# Shaping a minibinder against NusA

A tryptophan stands out as the only aromatic residue in the site considered here, on the probable transcription termination protein NusA from the TACK group of archaea. The site also takes in a loop near the target's N terminus, a helix that mixes hydrophobic and charged side chains, and a short stretch of strand.

The target sequence, which may be one domain of the protein, is: MITRRKVTIAPEQLRYIKLFQDMLGVSPRDVVEDKEENRLIFVVEKGDLGRAVGRGGRKLKAMKRFLKGDLDYDIEVVEFDDSPEGFIANLLSPARVQKVKIVHQDDGITAIAYVLDEDKSLAIGRNGRRIKRTRLLAKRWYDIDNVKIATWVPHDSR

The starting design is a helical minibinder of 66 residues: SNELDVDEVRRLFSNGEFDKMYDEILKDAKDSPEAQEEFVRQLIQFGVGEEKARSVLDIVVAIARQ

Predicted complex (target, then binder):
């Protein structure tokens, strides 16, 4: 059984939460500063993603423009899920995830995300950015040590 | 440590009182000891430990003085 972790942020990051709420109109659940990939990742509640980014991503684009010059970060918004499987599927969006299998092994917990073959490159993302984000947040929220992408084959997906 | 639980943060920002006090510190109250102590008291009321609350105040005041 995978248990949700108690997640914390640094007090300095309250300004990002405040700004996000002020500009996008939703209270994010989490913010992660990913310095290696030069991005801020905001986690919003299930059902809040569309409202947060706005039609055509307009609200998110406005926030990015406001922060230009003050922060040299890309800004990403992802949707939370109360299950680890659902969260990993959300993090890999728009890749079409058919199933997520959680495997307990001696060296840790691995999530295997089964995606359509034509979506594997999309699930990895350019320079691995999507799979790296997925691994970061799966570890942070659910203590999952690794996330692997596998091809969904209806007869072999167990 | 001085880190804040995301559930505490969510409660703070779902209550308009914290949002108002944050704005007040940013605007005018950065130099008012009374306002600063009220900010700390409200954080404590929301479940933030006193040491964390004072750390948050210090950071918000520093931002306001930029």
């Amino acid at each position: 059984m995978i248990t949700r972790r108690k997640v914390t942020i640094a007090p300095e990051q309250l300004r990002y939460i405040k700004l996000f709420q002020d500009m996008l109109g939703v209270s994010p659940r989490d913010v992660v500063e990913d310095k290696e990939e030069n991005r801020l990742i905001f986690v919003v509640e299930k059902g809040d993603l569309g409202r947060a980014v706005g039609r055509g991503g307009r609200k998110l684009k406005a926030m990015k423009r406001f922060l230009k010059g003050d922060l040299d970060y890309d800004i990403e918004v992802v949707e939370f899920d109360d299950s680890p499987e659902g969260f990993i599927a959300n993090l890999l969006s728009p890749a079409r995830v058919q199933k997520v299998k959680i495997v307990h092994q001696d060296d840790g917990i691995t999530a295997i995300a089964y995606v359509l073959d034509e979506d594997k490159s999309l699930a990895i993302g350019r320079n691995g950015r999507r799979i790296k984000r997925t691994r970061l947040l799966a570890k942070r929220w659910y203590d999952i040590d690794n996330v692997k992408i596998a091809t969904w084959v209806p007869h072999d997906s167990r | 440590s001085n880190e804040l639980d995301v559930d505490e943060v969510r409660r703070l920002f779902s209550n308009g009182e914290f949002d108002k006090m944050y704005d007040e510190i940013l605007k005018d109250a950065k130099d008012s000891p009374e306002a600063q102590e009220e900010f700390v008291r409200q954080l404590i009321q929301f479940g933030v430990g006193e040491e964390k609350a004072r750390s948050v105040l210090d950071i918000v005041v520093a931002i306001a003085r930029q």

Every structure and every judgement about binding below is computed, and none has been measured. Each step applies one or two changes to the incumbent, the best design so far, and is compared with it. All changes are in the binder.

## 1. Leu4Ala

With Leu4Ala, predicted binding is far weaker. Leu4 lies in the binder's N-terminal loop, where it forms a main-chain hydrogen bond with target Ile9 and rests against target Pro11 and Leu14. The variant cannot be placed reliably on the target. Alanine retains the backbone groups for that bond, so the likely cause is the loss of hydrophobic bulk beside it. The starting design remains the incumbent.

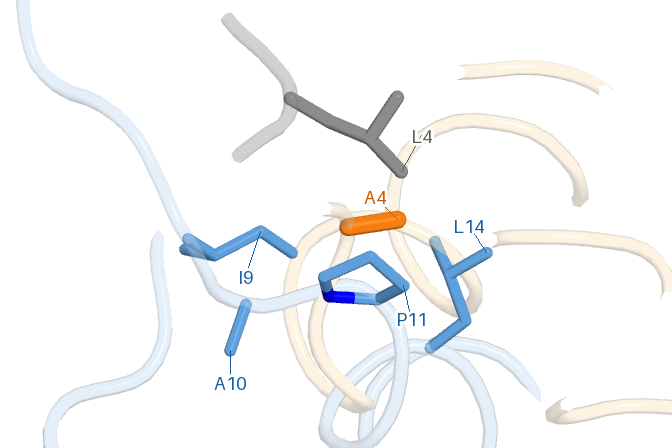
Leu4Ala beside target Ile9, Pro11 and Leu14, with the old side chain in gray, the new one in orange and target residues in blue. Here and below, any dashes link polar atoms that lie close in one sampled model; the text goes by what most predictions agree on, which may be fewer bonds.

## 2. Glu3Tyr and Leu4Val

Together, Glu3Tyr and Leu4Val rank far lower and are discarded. In the incumbent, loop residue Glu3 hydrogen-bonds to target Thr8 and lies against Thr8 and Ile9. The variant yields no dependable binding geometry. Tyrosine may disrupt the polar contact, and the shorter, β-branched valine may not reach the surface that leucine covers, but the two effects cannot be separated.

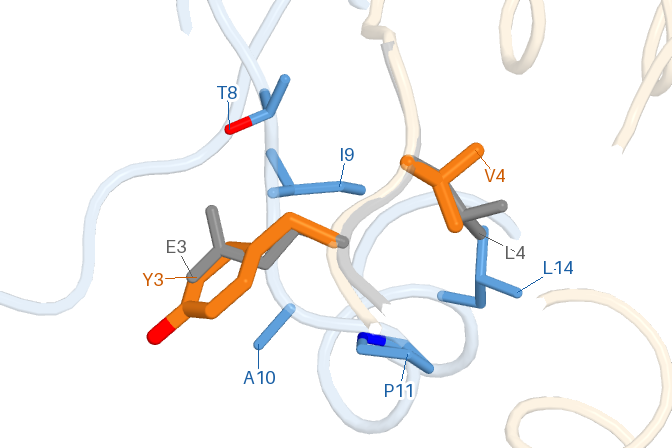
Glu3Tyr and Leu4Val with target Thr8, Ile9, Pro11 and Leu14.

## 3. Leu4Glu

Leu4Glu is predicted to be strongly deleterious, so leucine stays. No well-defined complex emerges. Glutamate is long enough to approach target Pro11 and Leu14, but a carboxylate held there would shed water without gaining a charged partner. Length alone is apparently insufficient at this position.

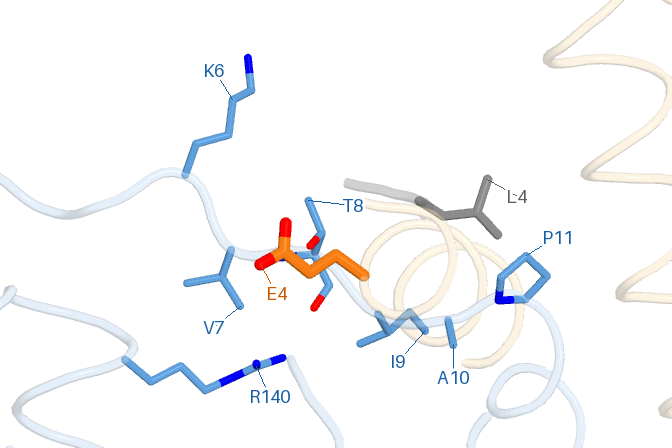
Leu4Glu with the target segment from Lys6 to Pro11 and target Arg140.

## 4. Asp23Asn

Asp23Asn is predicted to be neutral and is not adopted. Asp23, in the binder's second helix, forms a salt bridge with target Lys18 but also sits near the like charge of target Asp22. Asparagine removes that repulsion and holds Lys18 through a hydrogen bond, so the loss and the relief plausibly cancel. Elsewhere, binder Val6 gains contact with target Asp30, while binder Phe13 stops packing against target Gln21.

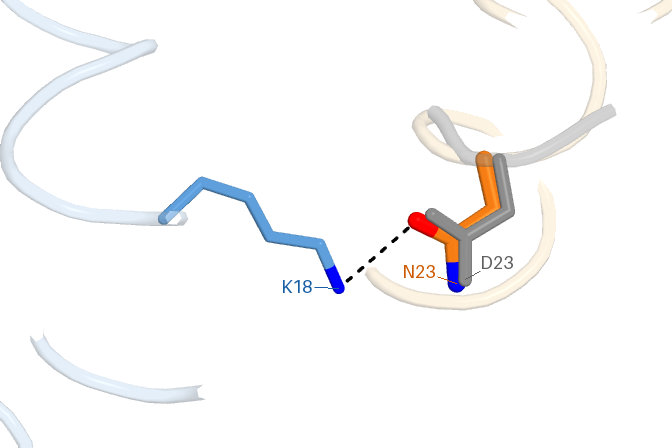
Asp23Asn next to target Lys18.

## 5. Asp19Glu and Tyr22Lys

The design carrying Asp19Glu and Tyr22Lys is predicted to bind much more weakly, and neither change is kept. Both positions belong to the second helix and meet target Lys18: Asp19 through a salt bridge, made close to target Asp22, and Tyr22 through packing. The variant's position on the target is uncertain. Replacing a ring with a positive charge beside Lys18 is a reasonable suspect, although the longer acid at position 19 may also contribute.

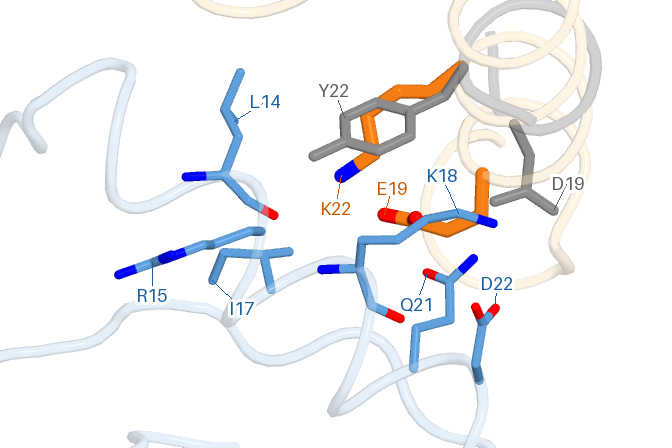
Asp19Glu and Tyr22Lys with target Leu14, Arg15, Lys18 and Asp22.

## 6. Leu4Arg and Ser55Thr

Leu4Arg with Ser55Thr ranks far below the incumbent, which stands. Ser55, in the fourth helix, has no consistent contact with the target, whereas Leu4 covers target Pro11 and Leu14. No trustworthy arrangement is found for the variant. A charged arginine on that nonpolar patch would fit the earlier losses at position 4, though this step does not isolate it.

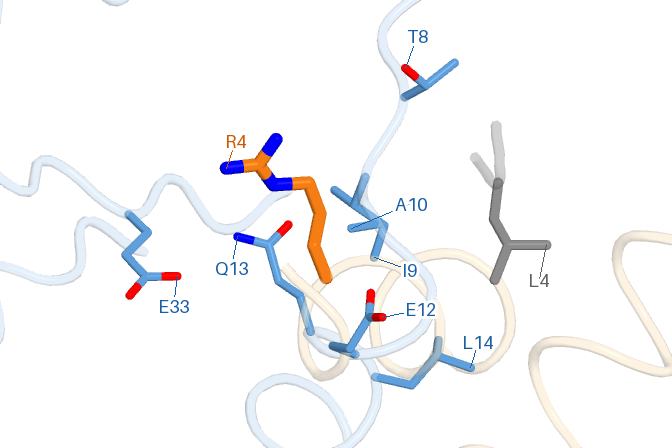
Leu4Arg with target Thr8, Ile9, Glu12 and Leu14.

## 7. Phe13Val

Predicted binding is weaker with Phe13Val, and phenylalanine is retained. From the binder's first helix, Phe13 spans target Leu14, Ile17, Lys18 and Gln21, and its backbone hydrogen-bonds to Gln21. The valine variant does not settle into a clear binding mode. Valine is still hydrophobic, but it is probably too small to cover two turns of the target helix, and it is also less comfortable within a helix.

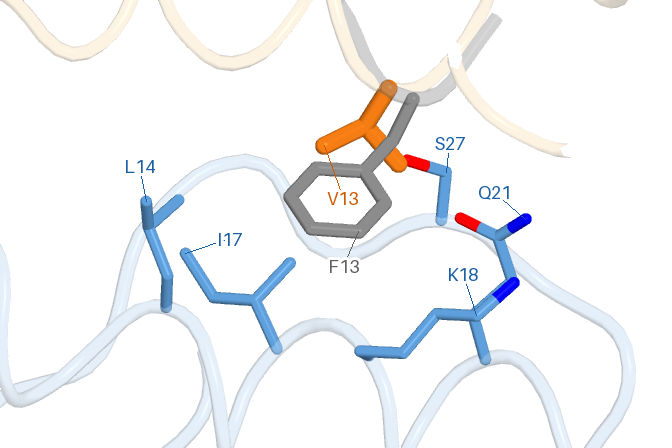
Phe13Val opposite target Leu14, Ile17, Lys18 and Gln21.

## 8. Tyr22Glu

Tyr22Glu ranks much lower and is set aside. An acid might seem a natural partner for target Lys18, against which Tyr22 lies, yet the variant has no reliable modelled placement. Both charges have now fared badly here, lysine as one of two changes. This suggests that the position needs a broad ring surface, which can lie along the aliphatic part of a lysine.

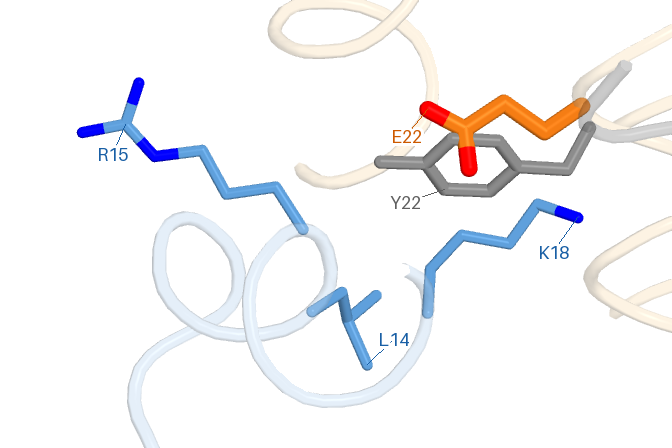
Tyr22Glu near target Leu14, Arg15 and Lys18.

## 9. Leu4Ala and Phe13Gln

Combining Leu4Ala with Phe13Gln is predicted to be highly deleterious, leaving the starting design in place. The changes remove two large hydrophobic side chains that both touch target Leu14, and the resulting complex is poorly defined. Since Leu4Ala causes a large drop by itself, little can be concluded about glutamine at position 13.

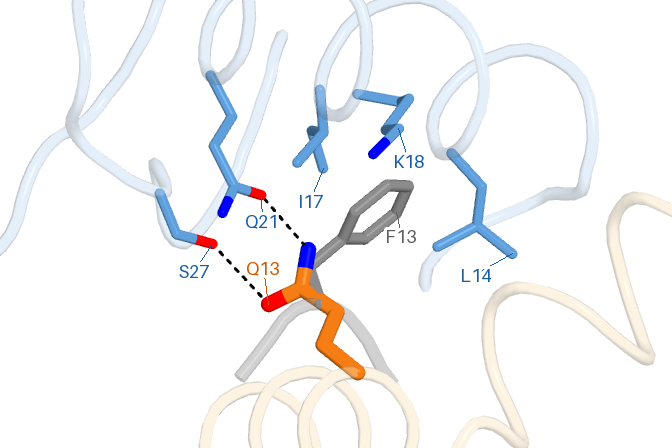
Phe13Gln with target Leu14, Ile17, Lys18 and Gln21.

## 10. Gly16Pro

With Gly16Pro, predicted binding is far stronger, and the variant becomes the incumbent. Neither glycine nor proline makes a persistent target contact from this position in the second helix. The differences appear elsewhere: binder Asn2 now meets target Pro11, binder Val6 meets target Ile9, and binder Arg10 hydrogen-bonds to target Ser27. Packing is lost between binder Phe13 and target Gln21, and between binder Val56 and target Leu14.

These exchanges do not obviously explain so large a gain. Glycine is the most flexible residue and proline the most restricted, and proline is often well tolerated where a helix begins. It may therefore steady the relative position of the first two helices, both of which face the target.

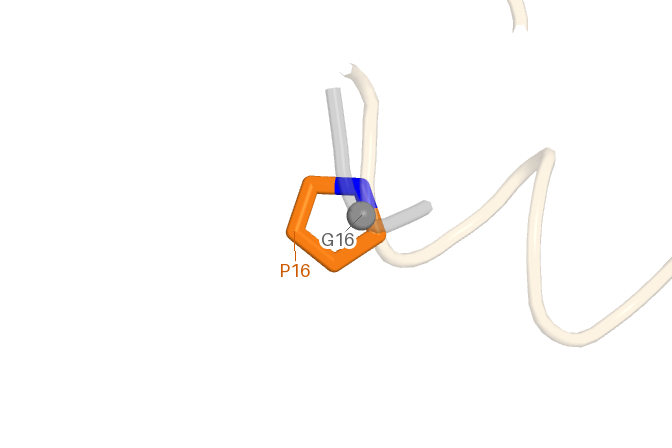
Gly16Pro in the binder, with no target residue near enough to be drawn.

## 11. Asp23Tyr

Asp23Tyr, made on the Pro16 incumbent, is predicted to bind far more weakly and is rejected. Tyrosine escapes the repulsion from target Asp22, but it gives up the salt bridge to target Lys18 and finds no lasting contact in return. Because uncharged asparagine is tolerated in step 4, what seems to matter is a compact polar group able to engage Lys18.

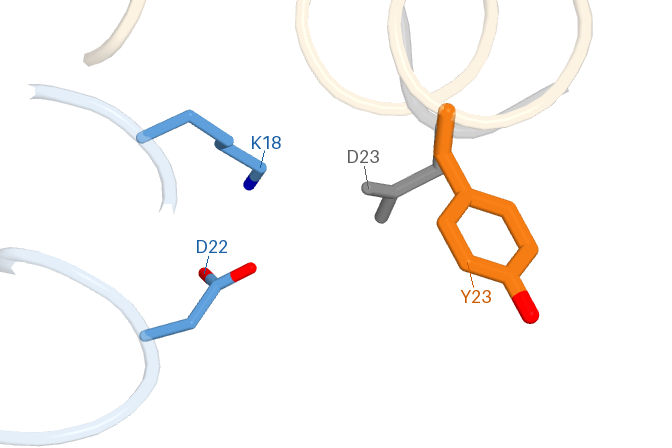
Asp23Tyr with target Lys18 and Asp22.

## 12. Tyr22Phe

Tyr22Phe is predicted to be beneficial and is carried forward alongside Pro16. Before the change, Tyr22 lies against target Leu14 and Lys18 and hydrogen-bonds to the backbone of target Arg15. Phenylalanine forfeits that bond but packs against all three residues, and binder Asp23 gains packing with Lys18. The ring appears to be the useful part. The hydroxyl's bond may not repay the cost of removing it from water.

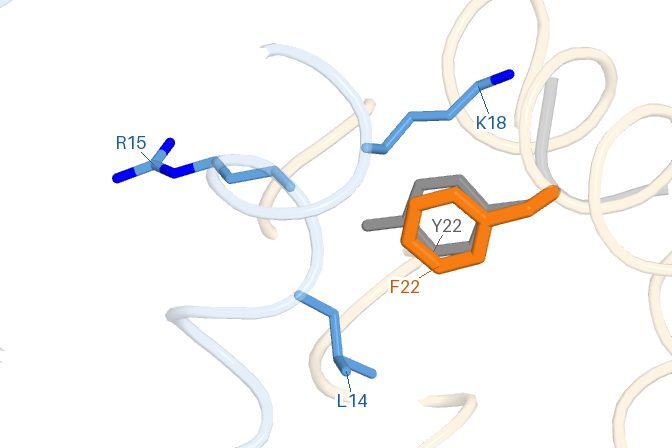
Tyr22Phe near target Leu14, Arg15 and Lys18.

## 13. Asp7Trp and Ile59Trp

Introducing Asp7Trp and Ile59Trp makes predicted binding much weaker, and both are dropped. In the first helix, Trp7 loses the salt bridge that Asp7 makes with target Arg29 and has no stable partner. In the fourth, Trp59 touches the same target residues as isoleucine, Pro11 and Glu12.

The wider interface also shifts. Binder Glu3 and Val9 gain packing with target Thr8 and Ile17, respectively, but binder Val6 leaves Thr8, Phe13 loses its backbone bond to target Gln21, and Asp23 no longer packs against target Lys18. The added bulk may unsettle the fit, although neither tryptophan can be blamed alone.

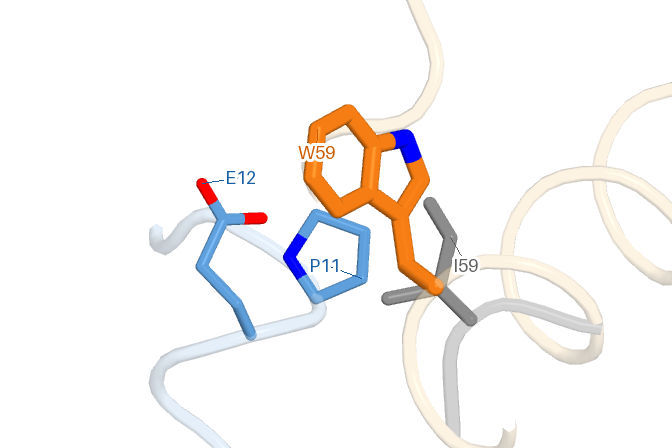
Ile59Trp beside target Pro11 and Glu12.

## 14. Asp7His

Asp7His ranks about level with the incumbent and is not taken up. Histidine only grazes target Arg29, so the salt bridge disappears, while binder Arg10 gains packing with target Ser27. The bridge thus seems dispensable, and its loss alone is unlikely to explain step 13.

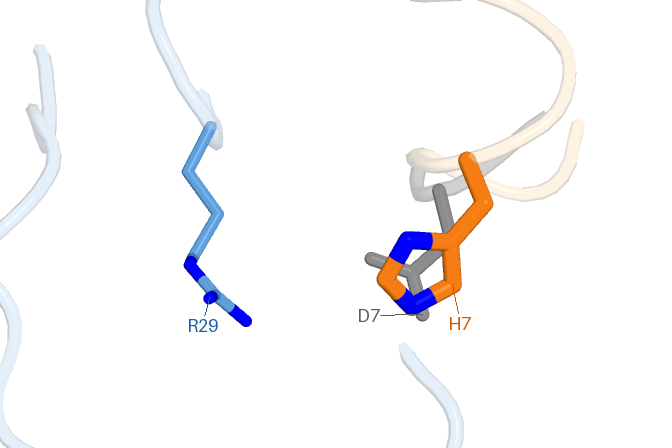
Asp7His next to target Arg29.

## 15. Val60Ile

Val60Ile leaves predicted binding essentially unchanged, and valine stays. Val60, in the fourth helix, scarcely reaches target Leu14, and the extra carbon of isoleucine brings it into full contact. Several binder side chains already surround Leu14, which may be why another adds so little.

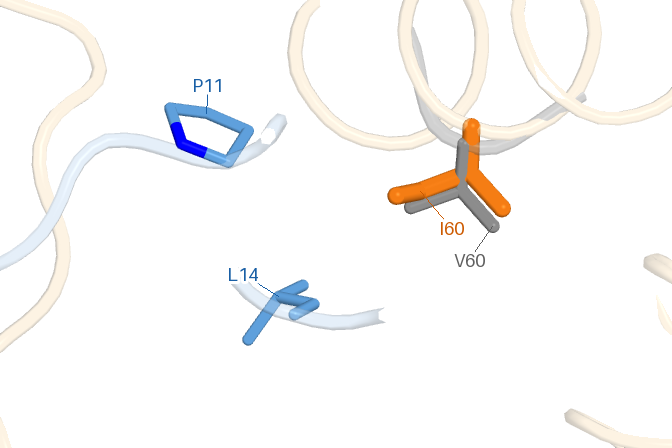
Val60Ile with target Pro11 and Leu14.

## 16. Asp5Thr and Val6Thr

With Asp5Thr and Val6Thr, the design is predicted to bind more tightly, and both changes are kept. Thr5, in the loop, lies against target Lys6 as aspartate does. Thr6, at the start of the first helix, preserves the main-chain hydrogen bond with target Val7 and the packing against target Val7, Ile9 and Trp141, while exchanging target Thr8 for Arg29 and Asp30. Binder Glu3 and Val9 gain packing with target Thr8 and Ile17, respectively. Binder Asp7 loses its bridge to target Arg29, and binder Arg10 its packing with target Glu45.

Threonine has roughly valine's shape but carries a hydroxyl, which may suit a boundary between hydrophobic and charged residues. The gain nevertheless belongs to the pair, since neither change is tested alone.

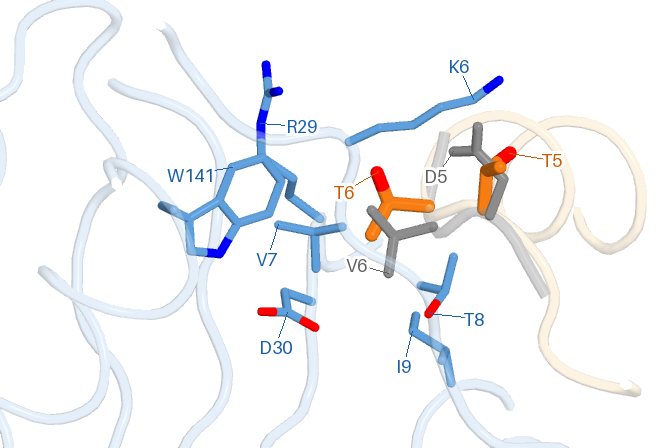
Asp5Thr and Val6Thr with target Lys6, Val7, Ile9, Arg29, Asp30 and Trp141.

## The final design and what the target favors

The best design overall carries Asp5Thr, Val6Thr, Gly16Pro and Tyr22Phe. It ranks far higher than the start, and its interface is predicted with confidence.

Its sequence is: SNELTTDEVRRLFSNPEFDKMFDEILKDAKDSPEAQEEFVRQLIQFGVGEEKARSVLDIVVAIARQ

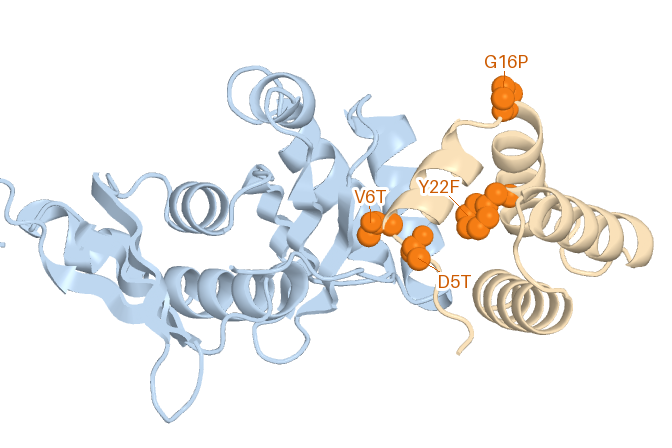
The final complex, with the target in pale blue, the binder in pale orange and side chains that differ from the start as orange spheres.

The predictions favor a binder that pairs its backbone with the target's N-terminal loop and covers the following helix with nonpolar side chains. Binder positions 4 and 6 make the main-chain bonds to target Ile9 and Val7. Position 4 prefers leucine to every alternative tried, while position 6 accommodates a small β-branched residue against target Trp141, with threonines at 5 and 6 ranking best. Around target Leu14 and Lys18, phenylalanine is favored at binder positions 13 and 22, and binder Val56, Ile59 and Ile63 extend the cover over target Pro11, Glu12 and Arg15. Binder Asp19 and a compact polar residue at 23 supply partners for Lys18. Away from the interface, proline is strongly favored over glycine at 16.

The predictions disfavor shrinking positions 4 or 13, placing a charge at 4 or 22, and adding bulky aromatics at 23 or at 7 and 59 together. They are largely indifferent to the salt bridge from position 7 and to extra packing from position 60, so a contact gained or lost does not by itself show how a design will rank.